Nanobody substitutions against a Promicromonosporaceae carrier domain-containing protein

Target sequence: MPTSSPRLPPADLGTPEIVRSITDVVLEIPADLPHDARFDDHDVDSLVLAEAAVVVTRLYGVEVHEWELRDAGTLQGVADVVRERVAAHRAGR

Starting nanobody, numbered sequentially along the chain: QVQLQESGGGLVQAGGSLRLSCAASGSTFTKFLMTWYRQAPGKQREWVATMLTNGKALYASSVEGRFTLSRDNAKNTVYLQMNSLKPEDTAVYYCNLRASSDGYWGQGTQVTVSS

A model of the two together, with the target as the first chain:
Amino acid sequence: MPTSSPRLPPADLGTPEIVRSITDVVLEIPADLPHDARFDDHDVDSLVLAEAAVVVTRLYGVEVHEWELRDAGTLQGVADVVRERVAAHRAGR
Amino acid sequence: QVQLQESGGGLVQAGGSLRLSCAASGSTFTKFLMTWYRQAPGKQREWVATMLTNGKALYASSVEGRFTLSRDNAKNTVYLQMNSLKPEDTAVYYCNLRASSDGYWGQGTQVTVSS
């Protein structure tokens, strides 16, 4: 049997999985917030997004910043940022 | 105007311990993040640990199990207890406080771990 190595995130991470990973820790983001809902319209402020950025950094091993999540504007956008950053990390870039 | 002051850095042998403090003055915060970063010469600044607004602590994998965050609300101070220190932990440690879209930085405290 192969020896267990440190687990890497799946290359094809889905939006629901990424969002759930964030909302399970950052309780200020409702678990049922539509993924296309604008943060500006739903009381998801810069402090909440800064918490989300830390959670992403810890869970996925990639660094993201609050301003990147704020610019993404929605949970779908956040998931897209996470996927792109994880892909870049795996490629060594 | 908010000011952050780090303290507690110094020289210690590998396997030793230090406790860093980050004291905030100039305002009282009810909800904030407090983050420790570190930077070794010639390297990028690295995330170390964050105390979330609800008091939960998250740690970089390189320090988890060795470093512990705590907070004293009466003193408006966050502590980083660093145990089992390694030469690789040598860096200037900076605290950052974020209570809104703006963040505040301390001046840093030097930690040097000799082998």

All structures and outcomes here are computed predictions, not laboratory measurements.

Mutant 1. The nanobody receives T53->S/K56->L/R98->H. T53 hydrogen-bonds to target E51 and packs against it and L47, K56 has no stable contact, and R98 lies on target L47 and A50. The mutant scores below the parent, the starting design, which is kept. S53 trades its packing for a hydrogen bond to target E28, L56 grazes target V25, and H98 adds a hydrogen bond to target S46. These contacts do not explain the drop.

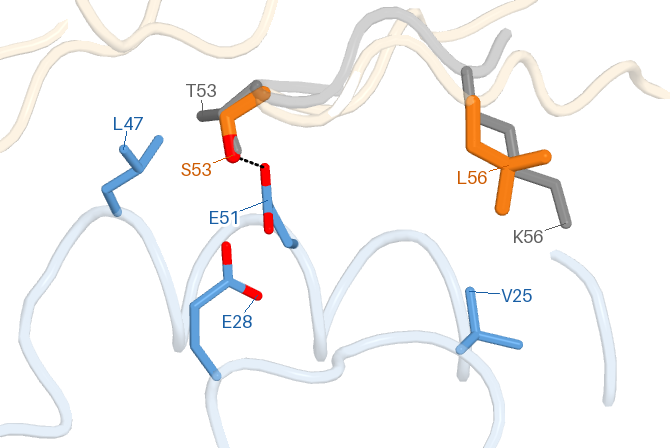
T53->S/K56->L near target V25, E28, L47 and E51, with old side chains gray, new ones orange and target residues blue. Each close-up shows one of several predicted models, with close polar atoms joined by dashes; some don't hold up in repeat predictions, and the text doesn't count them.

Mutant 2. In L58->R/Y59->F, the old leucine rests on target V54 and V55, and the tyrosine's backbone hydrogen-bonds to target R58. The pair ranks far lower and is dropped. No reliable complex is predicted. Phenylalanine could still make a backbone bond, so the likelier problem is a positive charge beside two valines and the target's own arginine.

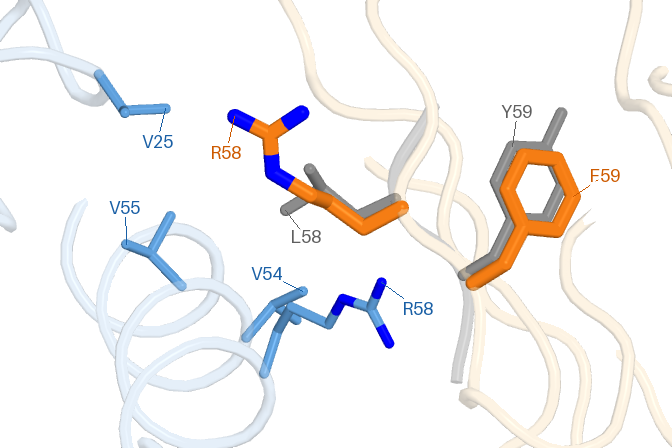
L58->R/Y59->F with target V25, V54, V55 and R58.

Mutant 3. L33->Y/A99->V changes a CDR1 leucine packed against target L47, A50 and E51, and a CDR3 alanine that brushes target L47. In silico, it underperforms the parent by a wide margin. Its placement on the target becomes uncertain, perhaps because a tyrosine ring is too bulky so close to the helix.

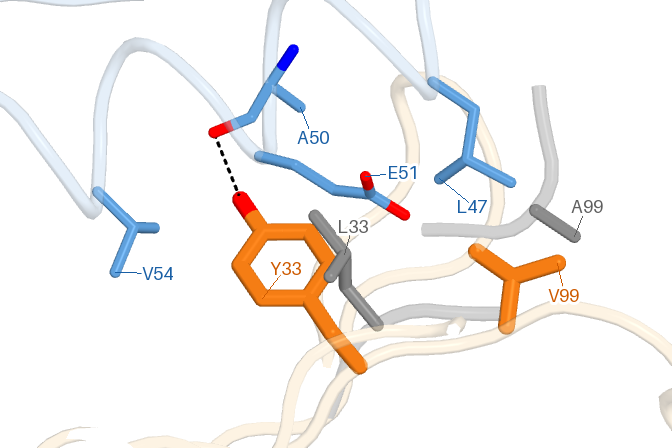
L33->Y/A99->V with target L47, A50, E51 and V54.

Mutant 4. The substitutions are T50->F/S100->Y/S101->T. T50 sits against target V54, S100 lightly touches target S46, and the backbone of S101 hydrogen-bonds to that serine. The combination is expected to hurt badly and is discarded. With no dependable structure, crowding by the two new rings is a plausible but unconfirmed cause.

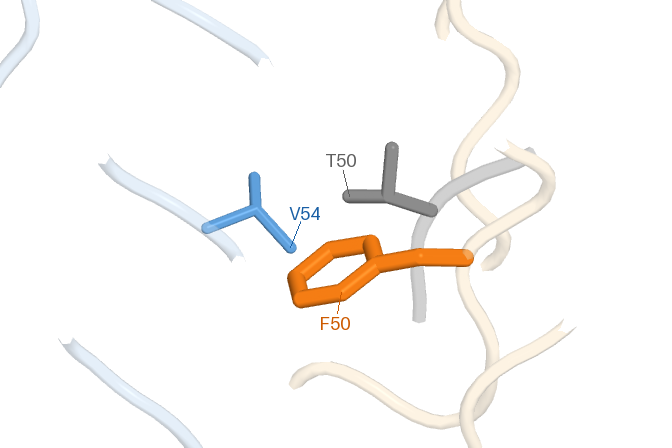
T50->F beside target V54.

Mutant 5. L33->V/T53->N alters two residues that pack on target L47 and E51, with T53 also hydrogen-bonding to the glutamate. This scores far below the parent and gives no clear docking position. Valine may be too short to reach the helix, or asparagine may fit the threonine's site poorly.

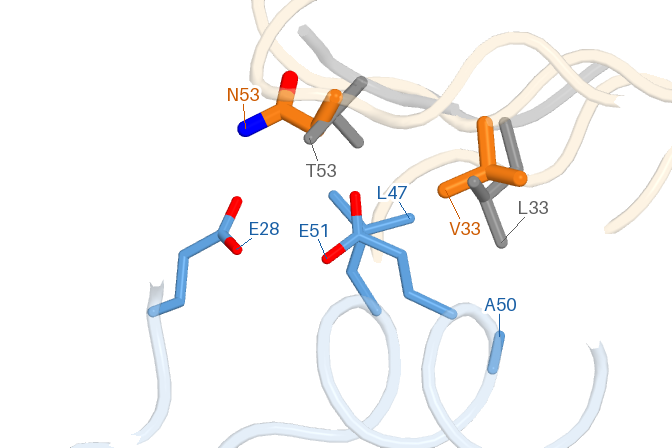
L33->V/T53->N with target E28, L47, A50 and E51.

Mutant 6. N54->H/R98->F/S101->H replaces a faint contact with target E51, packing on target L47 and A50, and a backbone bond to target S46, respectively. The mutant ranks level with the parent, which stays. F98 covers target S46, L47, A50 and E66, H101 hydrogen-bonds to S46, and H54 remains peripheral. A ring seems to fit at 98, though gains and losses could be cancelling.

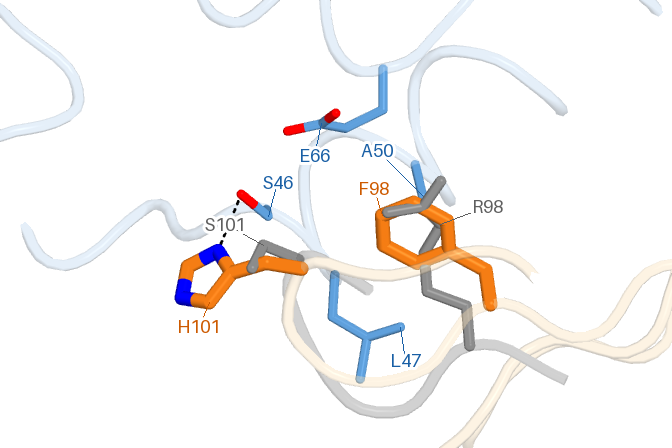
R98->F/S101->H with target S46, L47, A50 and E66.

Mutant 7. In L52->E/N54->Y/S100->T, the old leucine packs against target E51, while N54 and S100 only skim target E51 and S46. The result ranks much lower, with no trustworthy complex. Repulsion between the new glutamate and target E51 is a reasonable suspect.

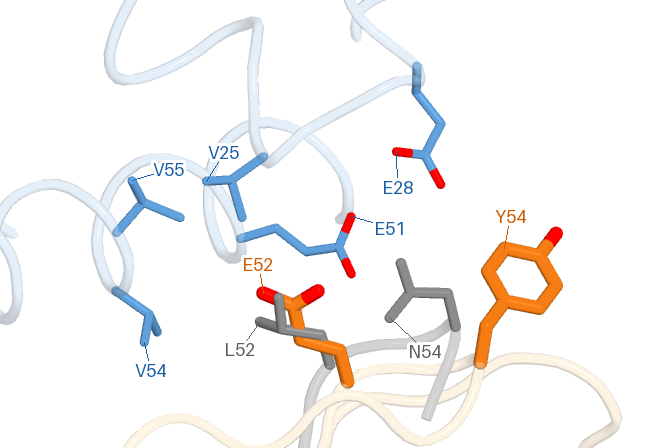
L52->E/N54->Y, overlaid on the parent's pose, with target V25, E28, E51, V54 and V55.

Mutant 8. K31->R/L33->M changes CDR1, where K31 forms a salt bridge with target E28, both residues touch target L47, and L33 also meets A50 and E51. It outperforms the parent in silico and becomes the new parent. R31 bridges both target E28 and D45, while M33 lies along target A50, E51 and V54. The nanobody shifts, and its W47 and L58 lose their packing on target V54. Arginine's broad charged group and methionine's flexible reach may both contribute.

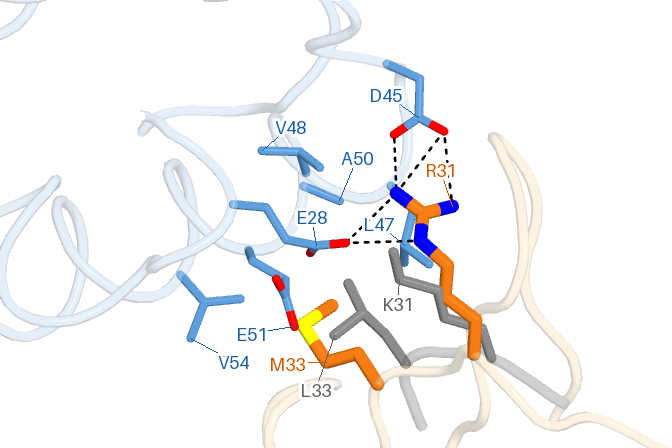
K31->R/L33->M with target E28, D45, L47, A50, E51 and V54.

Mutant 9. T50->V/K56->R acts on residues that now pack against target V54 and V25, respectively. It scores about even with the parent and is not adopted. Both contacts persist, and R56 adds a hydrogen bond to the backbone of target D24. Valine resembles threonine in shape, which suggests that size matters more at 50 than the hydroxyl does.

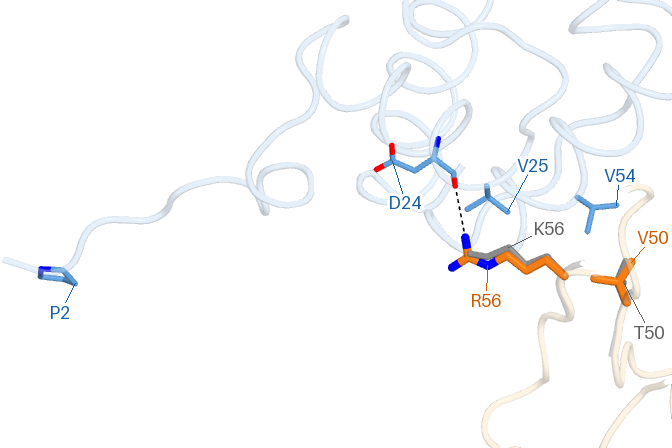
T50->V/K56->R with target P2, D24, V25 and V54.

Mutant 10. R31->Y/T53->K/K56->F replaces the arginine bridging target E28 and D45, the threonine hydrogen-bonded to target E28 and E51, and the lysine on target V25. The mutant underperforms heavily in silico. Y31 only grazes target L47, and nanobody S101 loses its backbone bond to target S46. K53 forms a salt bridge with target E28 and F56 stays on V25, but apparently neither makes up for the lost interactions.

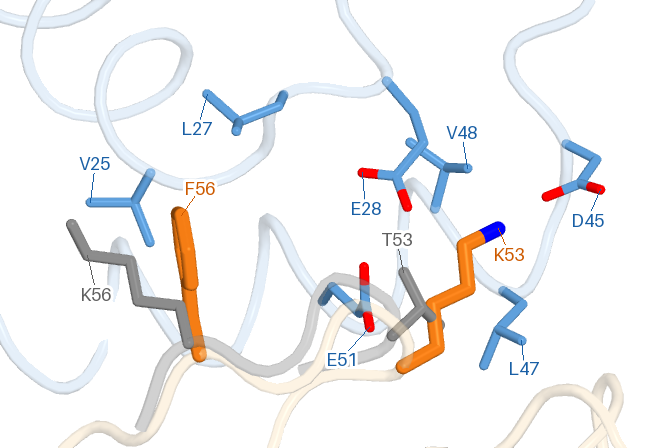
T53->K/K56->F with target V25, L27, E28, L47 and E51.

Mutant 11. R31->K/L58->I exchanges the arginine paired with target E28 and D45 and a leucine now only loosely touching target V54 and V55. It ranks far below the parent. K31 still packs on target L47 but makes neither salt bridge, while I58 settles on target V55. Positive charge alone seems insufficient at 31 in this setting, although I58 may share the blame.

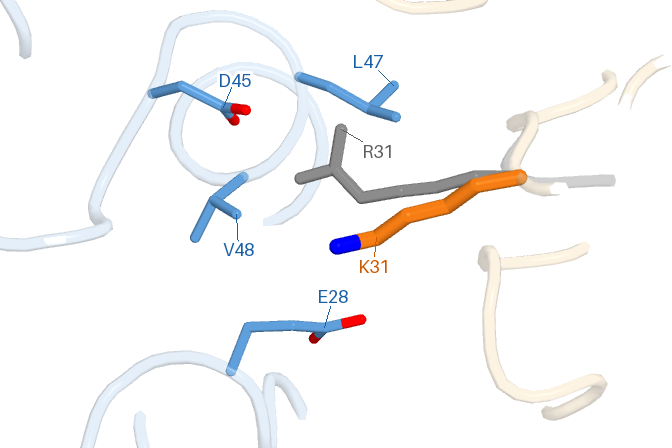
R31->K with target E28, D45, L47 and V48.

Mutant 12. The substitutions are F32->L/L52->H/Y59->Q. L52 packs against target E51, whereas F32 and Y59 just brush target L47 and S4. They are expected to hurt severely, and the complex is no longer predicted with confidence. Histidine at 52 is the leading suspect, since it replaces the only firm contact of the three.

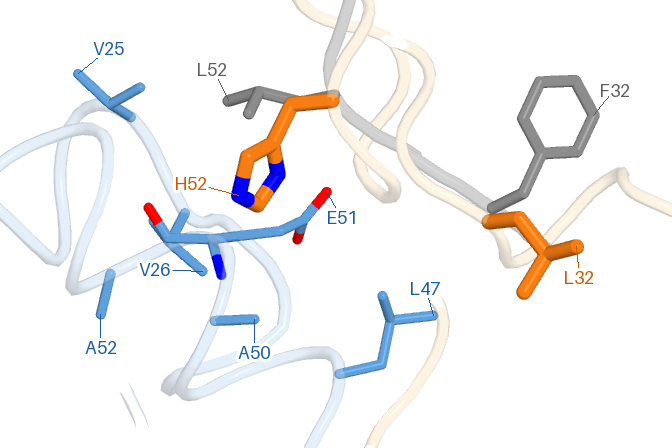
F32->L/L52->H, overlaid on the parent's pose, with target V25, L47, A50 and E51.

Mutant 13. M33->S/L52->W changes two residues that meet at target E51, with M33 also covering A50 and V54. The score falls far below the parent's, and no reliable arrangement emerges. Serine probably leaves a gap against the helix, while tryptophan may overfill the neighbouring space.

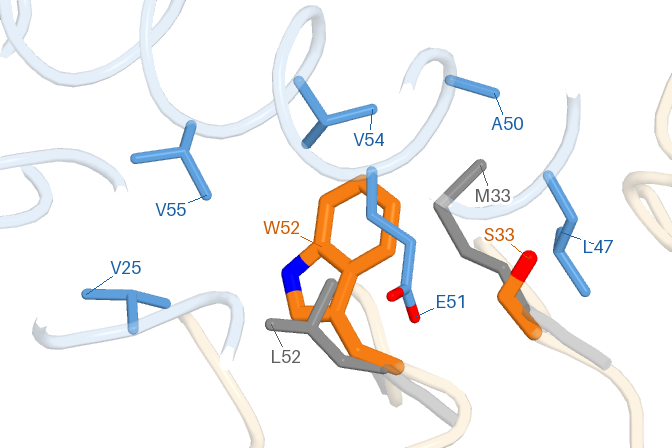
M33->S/L52->W, overlaid on the parent's pose, with target V25, A50, E51, V54 and V55.

Mutant 14. In R31->N/A99->V, the arginine pairs with target E28 and D45 and packs on L47, which the alanine touches lightly. The mutant ranks lower and is set aside. N31 makes no salt bridge, and V99 has no stable contact. Nanobody W47 regains target V54, and R98 hydrogen-bonds to target S46 as S101 loses its backbone bond there. The missing charge pairs likely explain the decline.

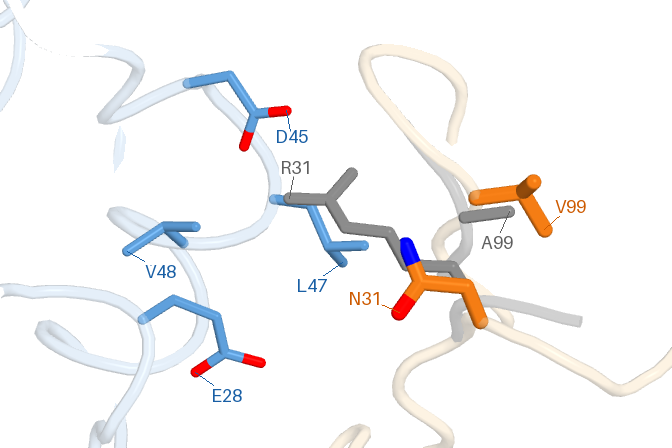
R31->N/A99->V with target E28, D45, L47 and V48.

Mutant 15. F32->L/K56->Y/Y59->Q replaces light contacts with target L47 and S4 at positions 32 and 59, and the lysine lying on target V25. In silico it roughly matches the parent, which is retained. L32 loses contact, Y56 stays on V25, and the backbone of Q59 bonds to target R58. Nanobody R31 gives up target E28 at no evident net cost. Tolerance of L32 and Q59 here points further to H52 as the problem in mutant 12.

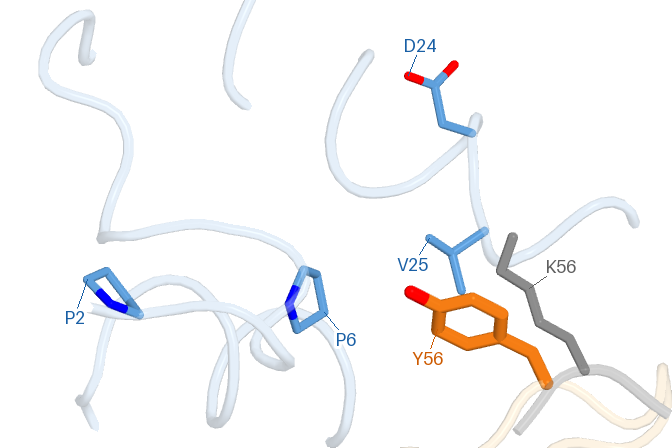
K56->Y with target P2, P6, D24 and V25.

Mutant 16. R31->G/L52->F/N54->P affects the salt bridges to target E28 and D45, the packing on target E51, and a hydrogen bond from N54 to the backbone of target V25. It scores far below the parent, without a dependable structure. Any of the three could be responsible: glycine has no side chain, phenylalanine is bulkier than leucine, and proline cannot donate a hydrogen bond.

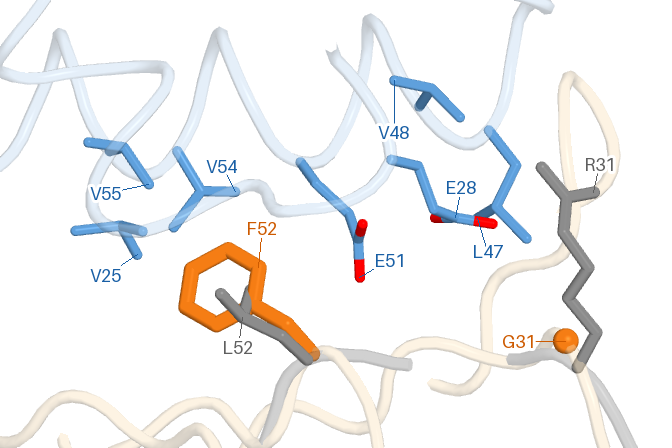
R31->G/L52->F, overlaid on the parent's pose, with target V25, E28, L47, E51 and V54.

Mutant 17. M33->I/T53->S changes the methionine along target A50, E51 and V54, and the threonine that bonds to target E28 and E51 and packs on L47. This underperforms the parent in silico. I33 touches target L47, A50 and E51 but misses V54, and S53 keeps only its bonds to E51. Isoleucine's shorter reach may matter, as may the contacts lost at 53.

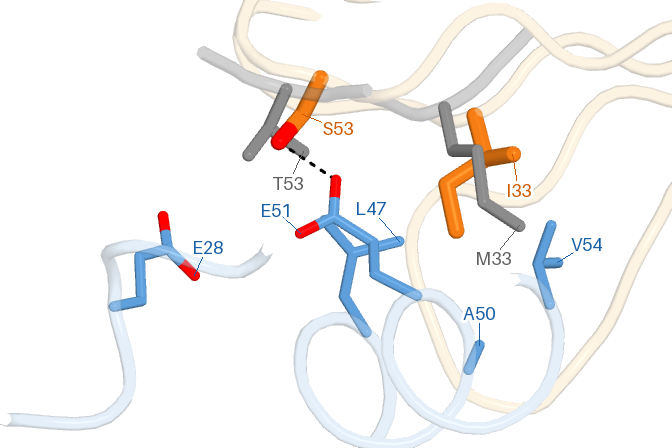
M33->I/T53->S with target E28, L47, A50, E51 and V54.

Mutant 18. The substitutions are T53->S/K56->I/R98->F. T53 bonds to target E28 and E51, K56 lies on target V25, and R98 packs on target A50 and pairs with E66. The mutant scores above the parent and takes its place. S53 keeps the hydrogen bonds, I56 covers target V25 and L27, and F98 spreads over target S46, L47 and A50. Nanobody S101 now bonds to S46 through its side chain rather than its backbone, and R31 loses target E28. Wider nonpolar packing probably helps, but S53 and F98 both appeared earlier without a gain, and no substitution can be credited alone.

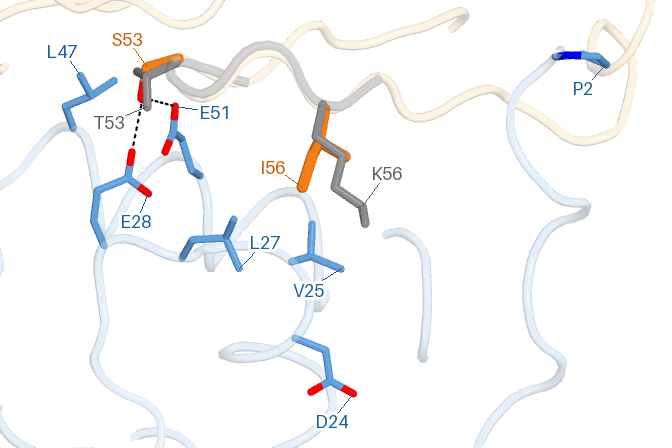
T53->S/K56->I with target V25, L27, E28, L47 and E51.

Mutant 19. F32->Y/A57->T/S100->K changes peripheral residues: F32 skims target L47 and E51, A57 skims target T3, and S100 has no stable contact. The mutant ranks alongside the parent and is not carried forward. The new side chains make only glancing contacts, which may explain the unchanged rank, although nanobody L52 loses its packing on target V25.

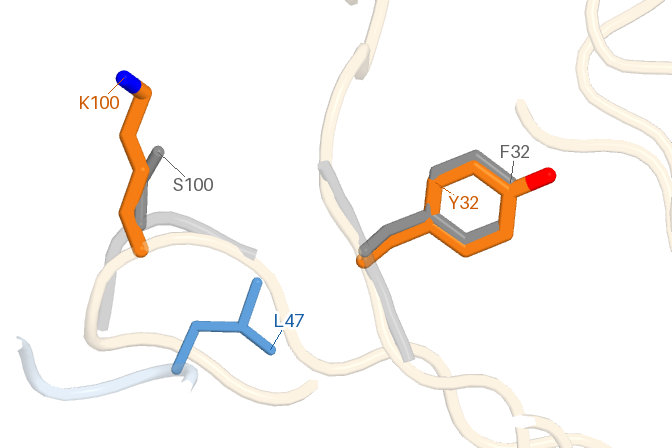
F32->Y/S100->K near target L47.

The best design overall is mutant 18, carrying K31->R/L33->M/T53->S/K56->I/R98->F. It ranks far higher than the starting nanobody, and its interface is predicted with confidence.

Final sequence: QVQLQESGGGLVQAGGSLRLSCAASGSTFTRFMMTWYRQAPGKQREWVATMLSNGIALYASSVEGRFTLSRDNAKNTVYLQMNSLKPEDTAVYYCNLFASSDGYWGQGTQVTVSS

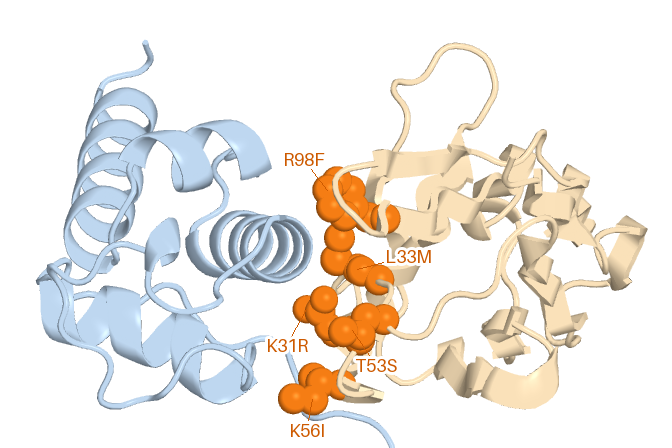
The final complex, with the target pale blue, the nanobody pale orange and side chains that differ from the start as orange spheres.

On this target, the predictions favor nonpolar cover along the helix from S46 to V54, with polar partners for the nearby acids. Arginine is preferred at nanobody position 31, pairing with target D45 and resting on L47; its bridge to E28 appears dispensable. Methionine at 33 reaches target A50, E51 and V54, and leucine at 52 fits against target V25 and E51. Position 53 suits a small hydroxyl side chain that bonds to target E28 and E51, while position 50 takes threonine or valine against target V54. The best combination also places isoleucine at 56 on target V25 and L27, and phenylalanine at 98 on target S46, L47 and A50. Nanobody N54 and S101 add hydrogen bonds to the target's V25 backbone and S46, and framework W47 packs on target R58.

The predictions disfavor replacing nanobody R31 or L52: every mutant that does so ranks lower. The same holds for those with a shorter or aromatic residue at 33, a ring at 50, asparagine or lysine at 53, or arginine at 58. Nanobody positions 32, 57 and 59 look more tolerant. Because every mutant combines substitutions, these preferences for single positions remain inferences.